The target is a Fido domain-containing protein from Lactobacillales, possibly a single domain of a longer chain. Its sequence is: MNYLQVEDVVRINTKLISETSQGELIGIKDATALDMAINQPKQIVYGEELYPTIYDKAAILAINLAKKHPFQNANKRTALVSMIVFFTINGYTTNFERKETVQFILDITTSKQDFDTLKRSVTVFLKCSDKIGQHVR

The site lies toward the C-terminal end, where helices and adjoining loops present hydrophobic side chains among polar and charged ones. The binder is a nanobody of 117 residues, which starts as: QVQLQESGGGLVQPGGSLRLSCAASGSISSFFFLGWYRQAPGKQRELVAAILGPGMIAYADSVKGRFTISRDNAKNTVYLQMNSLKPEDTAVYYCTALSRTSPGEYWGQGTQVTVSS

A model of the two together, with the target as the first chain:
């Protein structure tokens, strides 16, 4: 399993703002939230991974980046792109349409559901989506 | 608050078709997740199909190409069109929804689908 580092996600955020939102403030707003969001997919409890599948890991990564607001700006866009990159560096392809992805991350960000319900629903949706495929070799 | 009620289950021969309906007592446009789960005897409940947001759709691999999920916001109803039914599709089918505006998971009571010659 290949993981994103803090540096990778910071680079994603900076690039998104520079390319699509000139004038928005670039920077980390909450370094602790960022560090937790990046490392939570790796979490082990009682000798077992808390988030065992790539879909569990991708869901938790996207949810935390979107909802914890670790950056000054572009937290939703950063969450989405980071999730897609996470799939890609692990040999998966994604084929989400832009409008679909915008609504996906907005619904996550604004959700009133408790964390476990939201995470489970996102995880099972990613697992069953035809927009995510394994690279066949 | 919101009630979900499934209908349209029954006994059907292999290769047959059924259309399940899930009627909501409130507006389904306020839900960001609308889905169908199924549970066969002795098995865990599994996702069959879901609509996320206004139009992202997912299907379990075992039903792709055979089942179609849809919704009618005017009738506050979610549908599952099931074609080319197989004996392994035998299960209780549950409708579920997650609201944008309030916490909590809504579930229907379930409708039995039996595929048998």
């Amino acid at each position: 399993m290949n993981y994103l580092q803090v540096e990778d996600v910071v680079r994603i955020n900076t690039k998104l703002i520079s390319e699509t939102s000139q004038g928005e403030l670039i920077g980390i707003k909450d370094a602790t939230a960022l560090d937790m969001a990046i490392n939570q997919p790796k979490q082990i409890v009682y000798g077992e991974e808390l988030y065992p599948t790539i879909y569990d890991k991708a869901a938790i990564l996207a949810i935390n980046l979107a909802k914890k607001h670790p950056f000054q700006n572009a937290n939703k866009r950063t969450a989405l792109v980071s999730m897609i990159v996470f799939f890609t560096i692990n040999g998966y392809t994604t084929n989400f349409e832009r409008k679909e992805t915008v609504q996906f991350i907005l619904d996550i960000t604004t959700s009133k559901q408790d964390f476990d319900t939201l995470k489970r629903s996102v995880t099972v949706f990613l697992k069953c989506s035809d927009k995510i495929g394994q690279h066949v070799r | 608050q919101v009630q979900l009620q499934e209908s349209g289950g029954g006994l059907v021969q292999p290769g047959g078709s059924l259309r399940l309906s899930c009627a909501a007592s409130g507006s389904i446009s306020s839900f960001f997740f609308l889905g169908w789960y199924r549970q066969a005897p002795g098995k865990q409940r599994e996702l069959v199909a879901a609509i996320l947001g206004p139009g992202m759709i997912a299907y379990a691999d075992s039903v792709k190409g055979r089942f179609t999920i849809s919704r009618d916001n005017a009738k506050n109803t979610v549908y599952l069109q099931m074609n080319s039914l197989k004996p392994e599709d035998t299960a209780v089918y549950y409708c579920t929804a997650l609201s944008r505006t309030s916490p909590g998971e809504y579930w229907g009571q379930g409708t039995q689908v039996t595929v048998s010659s």

All structures and binding outcomes here come from computation, not measurement. Numbering runs sequentially along each chain and follows no antibody scheme.

In the starting model, the binder's CDR2 loop lays Leu52, Met56 and Ala58 over a patch formed by target Phe96, Phe104, Phe125 and Cys128. Phe32 and Phe33 of CDR1 meet the helix bearing target Leu118 and Ser121. CDR3 hydrogen-bonds through its backbone to target Gln113, while its Arg100 and Glu105 form salt bridges with target Asp107 and Arg120, respectively. Each variant is made from, and compared with, the best design so far, called the working design.

The first variant carries isoleucine in place of Leu98 in CDR3, and what follows is a large impairment of predicted binding. Leucine rests against target Gln113 and Thr117, whereas the variant cannot be placed reliably on the target. The two side chains are equal in size and similarly hydrophobic, so the likely cause is shape: isoleucine branches closer to the backbone.

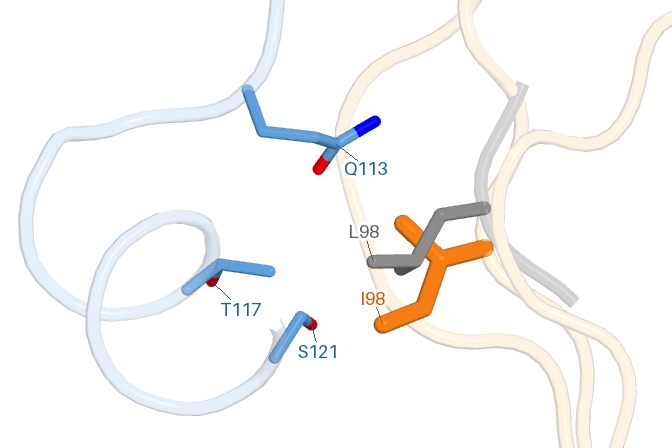
Isoleucine in place of binder Leu98 near target Gln113, Thr117 and Ser121, with the old side chain gray, the new one orange and the target's residues blue. Each close-up shows one of several predicted models, with close polar atoms joined by dashes; a bond that most other predictions lack is treated as absent in the text.

If you put aspartate in place of Gly104 in CDR3, predicted binding goes down. The glycine backbone hydrogen-bonds to target Gln113, and with aspartate the arrangement of the complex becomes uncertain. A charged group may be hard to accommodate so close to that bond.

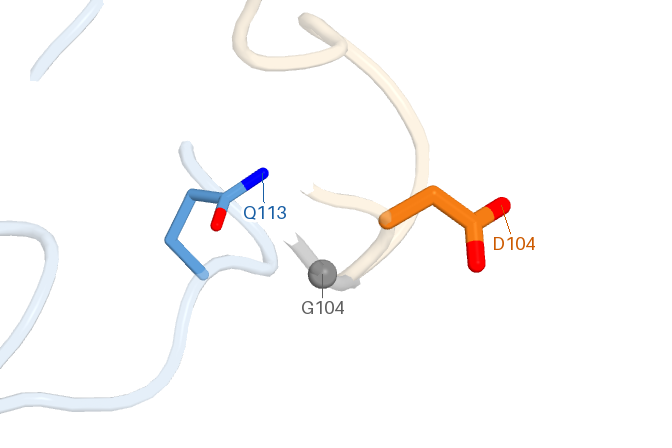
Aspartate in place of binder Gly104, beside target Gln113.

With glutamate in place of Met56 in CDR2, computed binding comes out far weaker than for the working design. Methionine nestles among target Phe96, Phe104, Phe125 and Glu100. The variant yields no dependable model, but a carboxylate here would presumably give up water to sit among aromatic rings, next to another negative charge.

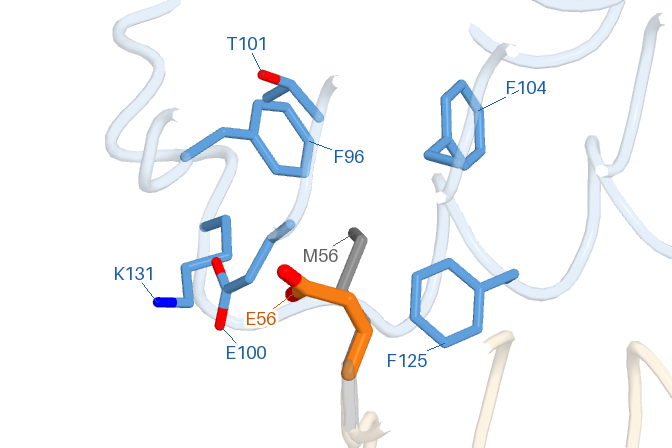
Glutamate in place of binder Met56, laid onto the earlier design's pose, with target Phe96, Glu100, Phe104 and Phe125.

The predicted verdict on alanine in place of Leu98 in the binder is much worsened binding. Where the variant sits is unresolved. A lone methyl group probably cannot fill the space that leucine occupies against target Gln113 and Thr117, which suggests that reach matters here as well as shape.

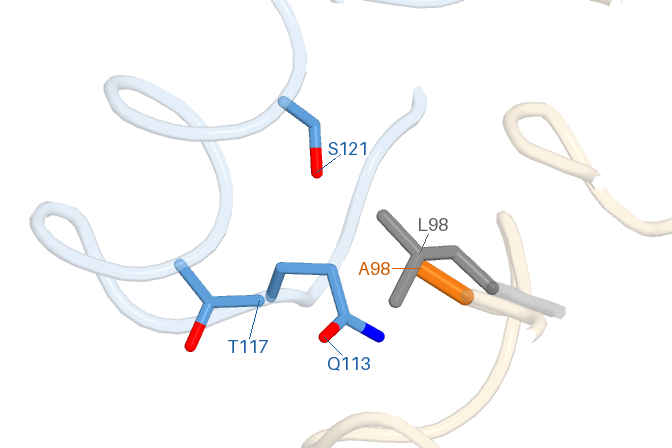
Alanine in place of binder Leu98, near target Gln113, Thr117 and Ser121.

The variant with valine in place of Ala58 in CDR2 seems, by prediction, to have far lower affinity than the working design. Alanine lies against target Phe125 and Cys128, and no trustworthy complex emerges with valine. The surfaces may approach so closely here that even hydrophobic bulk pushes them apart.

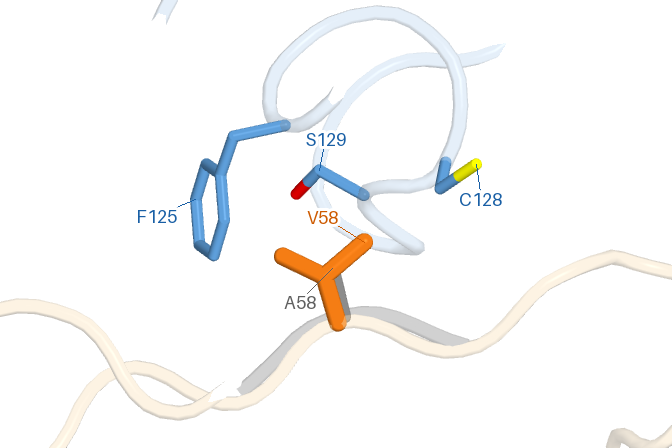
Valine in place of binder Ala58, laid onto the earlier design's pose, with target Phe125, Cys128 and Ser129.

If the binder takes tyrosine in place of Leu98, its complex with the target is expected to form much less readily. Leucine's fit against target Gln113 and Thr117 again gives way to an uncertain placement, perhaps because the ring is too big. With smaller, larger and differently branched residues all disfavored, this position appears to select for leucine's particular outline.

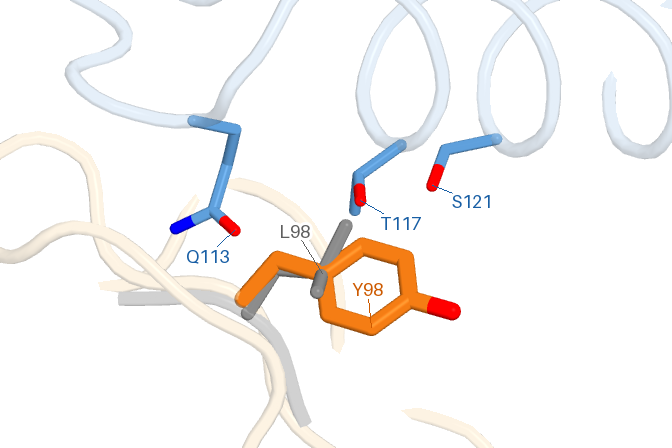
Tyrosine in place of binder Leu98, near target Gln113, Thr117 and Ser121.

The binder next receives tyrosine in place of Phe32 in CDR1, and the computed consequence is impaired binding. The phenyl ring sits against target Asp107, Gln113 and Leu118. Tyrosine adds only a hydroxyl, which may lack room or a hydrogen-bond partner, though the variant's contacts are too uncertain to tell. The starting sequence remains the working design.

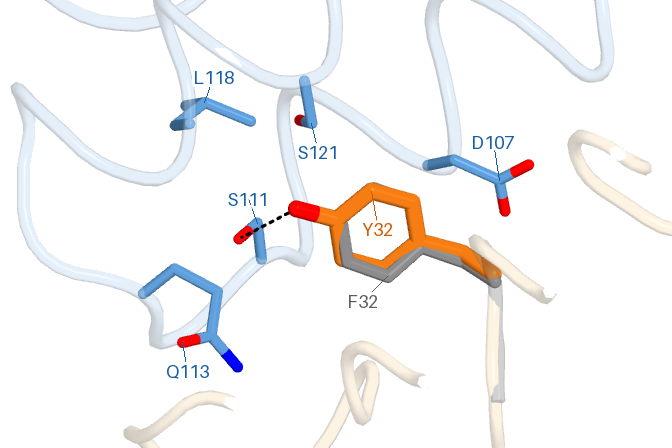
Tyrosine in place of binder Phe32, with target Asp107, Ser111, Gln113, Leu118 and Ser121.

If you put isoleucine in place of Tyr59 in CDR2, predicted binding goes up. Both residues make the same backbone-to-backbone hydrogen bond with target Cys128, so the contacts do not explain the gain. One possibility is that isoleucine, which favors extended strands, steadies the backbone for this pairing. The swap joins the working design.

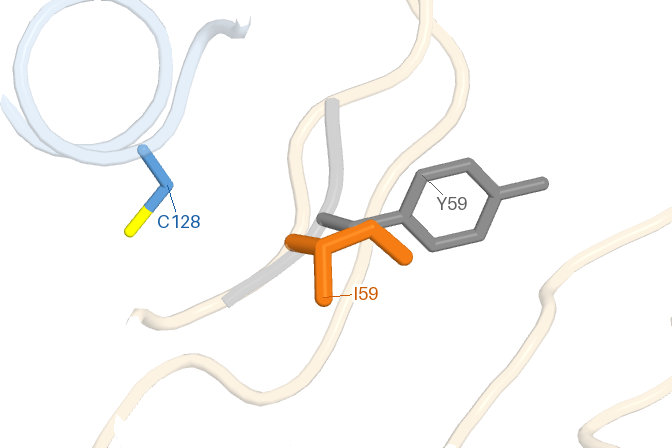
Isoleucine in place of binder Tyr59, beside target Cys128.

With lysine in place of Ser99 in CDR3, modelled binding comes out weaker than for the new working design. The backbone hydrogen bond to target Gln113 survives, but neighboring contacts shift. Binder Arg100 now touches target Thr110 and pairs backbones with target Lys112, while binder Pro103 loses its contact with that lysine. The loop seems to settle differently, and the new contacts bring no net benefit, so serine stays.

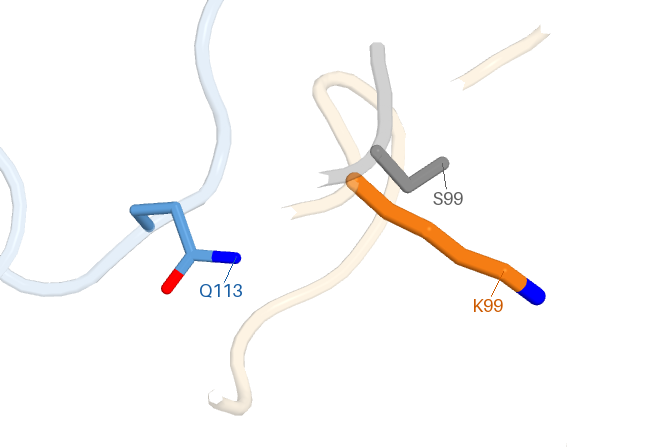
Lysine in place of binder Ser99, beside target Gln113.

For histidine in place of Phe32 in the binder, the computed verdict is greatly worsened binding. No well-defined complex replaces the one in which phenylalanine meets target Asp107, Gln113 and Leu118. Histidine is smaller than phenylalanine and tyrosine larger, but both are more polar, suggesting that this spot prefers a nonpolar ring despite its partly polar surroundings.

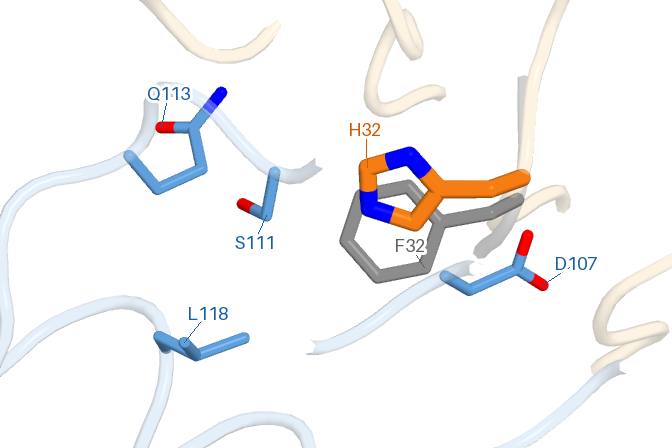
Histidine in place of binder Phe32, with target Asp107, Ser111, Gln113 and Leu118.

Predicted affinity appears lower than the working design's with alanine in place of Ile57 in CDR2. Either residue only grazes target Phe125, Ser129 and Asp130, so direct contacts leave the loss unexplained. Isoleucine may instead help to shape the strand that presents binder Met56 and Ala58.

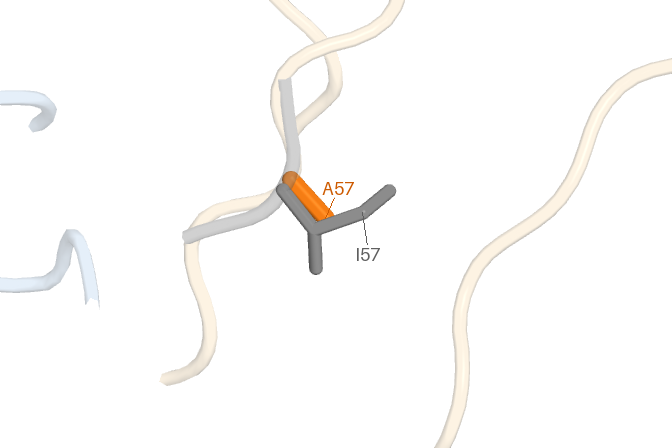
Alanine in place of binder Ile57, with no target residue close enough to be drawn.

If the binder instead takes glutamate in place of Ile57, the complex is expected to form far less readily. Contact with target Phe125, Ser129 and Asp130 remains marginal. Glutamate may forfeit the same structural support as alanine and add repulsion from that aspartate, since charges interact without touching. The working design keeps isoleucine.

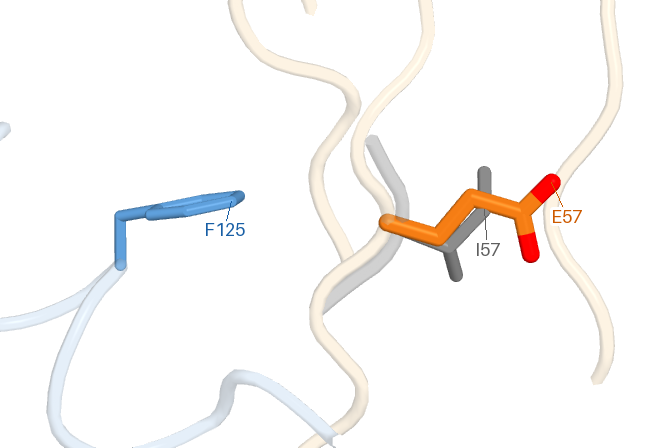
Glutamate in place of binder Ile57, near target Phe125.

Another swap puts tyrosine in place of Met56 in CDR2, and severe impairment of predicted binding follows. Methionine's seat among target Phe96, Glu100, Phe104 and Phe125 has no reliable counterpart in the variant. An aromatic patch need not welcome another ring: together with the glutamate result, this points to a need for a side chain that is both flexible and nonpolar.

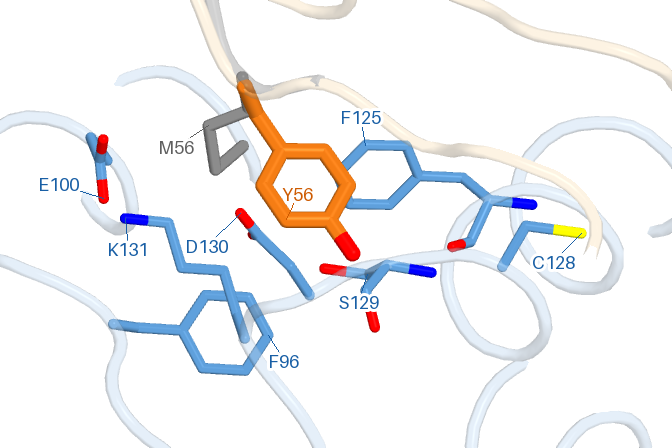
Tyrosine in place of binder Met56, laid onto the earlier design's pose, with target residues including Phe96, Glu100, Phe125 and Lys131.

If you put serine in place of Pro54 in CDR2, computed binding goes up. Proline touches target Gln103, and serine keeps that contact while also meeting target Glu100. Elsewhere, binder Met56 gains contact with target Lys131, and binder Glu105 loses its contact with target Thr117. Removing proline's constraint plausibly lets CDR2 settle more snugly against the helix. The swap is carried forward alongside Ile59.

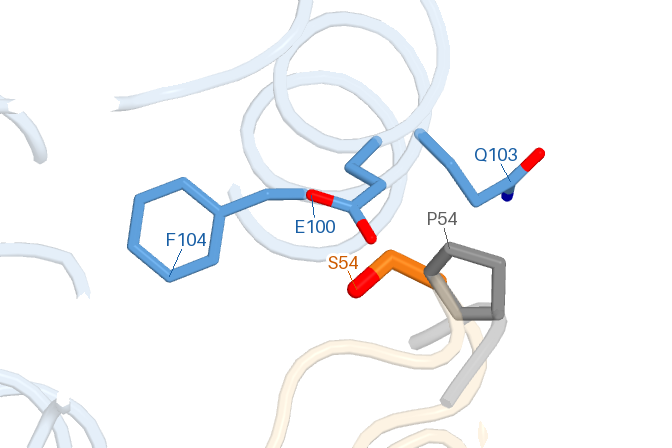
Serine in place of binder Pro54, with target Glu100, Gln103 and Phe104.

With tryptophan in place of Ser54 in the binder, predicted binding comes out much weaker than for the working design. Serine fits against target Glu100 and Gln103, whereas the tryptophan variant finds no convincing position on the target. Proline and serine are both compact, and the large indole probably exceeds the available space.

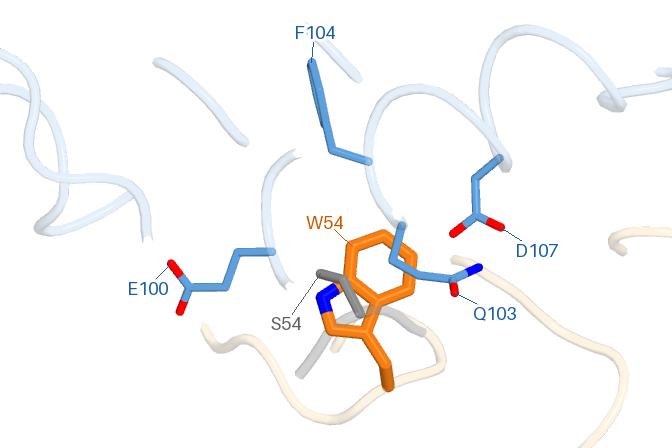
Tryptophan in place of binder Ser54, with target Glu100, Gln103, Phe104 and Asp107.

The modelled verdict on alanine in place of Gly104 in CDR3 is improved binding. The backbone hydrogen bond to target Gln113 persists, and no new contact accounts for the gain. Alanine may restrict a flexible loop and so lower the cost of ordering it, without the charge and greater bulk that aspartate brings to the same position. This swap is kept.

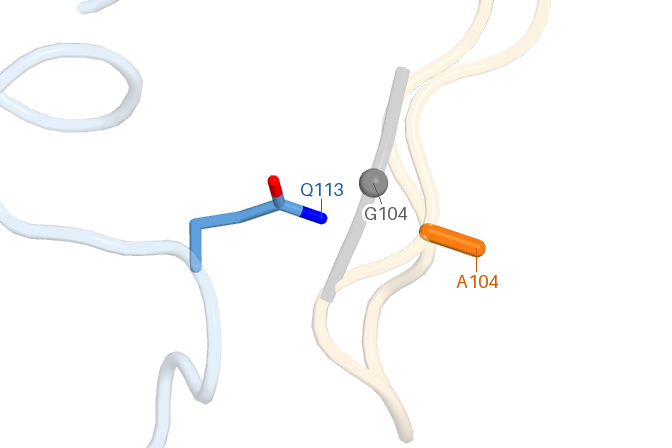
Alanine in place of binder Gly104, beside target Gln113.

The best design overall combines serine in place of Pro54, isoleucine in place of Tyr59 and alanine in place of Gly104, and is predicted to bind far better than the starting nanobody. Its sequence is: QVQLQESGGGLVQPGGSLRLSCAASGSISSFFFLGWYRQAPGKQRELVAAILGSGMIAIADSVKGRFTISRDNAKNTVYLQMNSLKPEDTAVYYCTALSRTSPAEYWGQGTQVTVSS

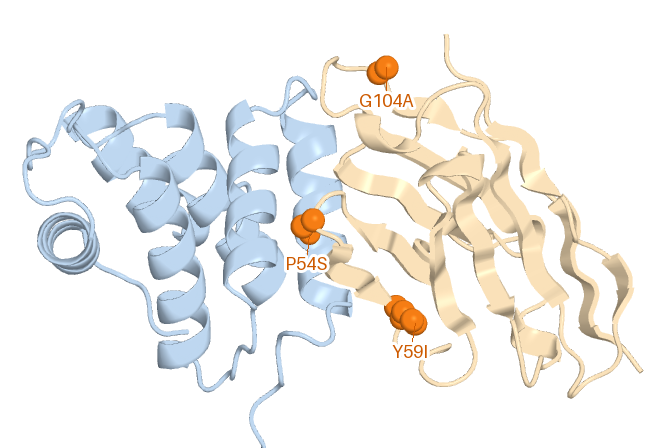
The whole final complex, with the target pale blue, the binder pale orange and the side chains that differ from the start as orange spheres.

Against this target, the predictions favor closely fitted nonpolar side chains at the heart of the interface. The binder does best with flexible Met56 among the target's phenylalanines, small Ala58 against target Phe125 and Cys128, the plain ring of Phe32 by target Leu118, and Leu98 against target Gln113 and Thr117. Binder Phe33, Leu47 and Leu52 add packing, and binder Arg100 pairs with target Asp107, although no variant tests these positions.

Around this core, the favored design holds target Gln113 through the backbone of binder Ser99, Ser102 and Ala104, and target Cys128 through the backbone of binder Ile59. The predictions prefer binder residues that plausibly support the shape of these loops and strands: serine at 54 and 99, isoleucine at 57 and 59, and alanine at 104. They disfavor negative charge at binder positions 56, 57 and 104, lysine at 99, added bulk at 54, 56 and 58, more polar rings at 32, and every tested departure from leucine at 98.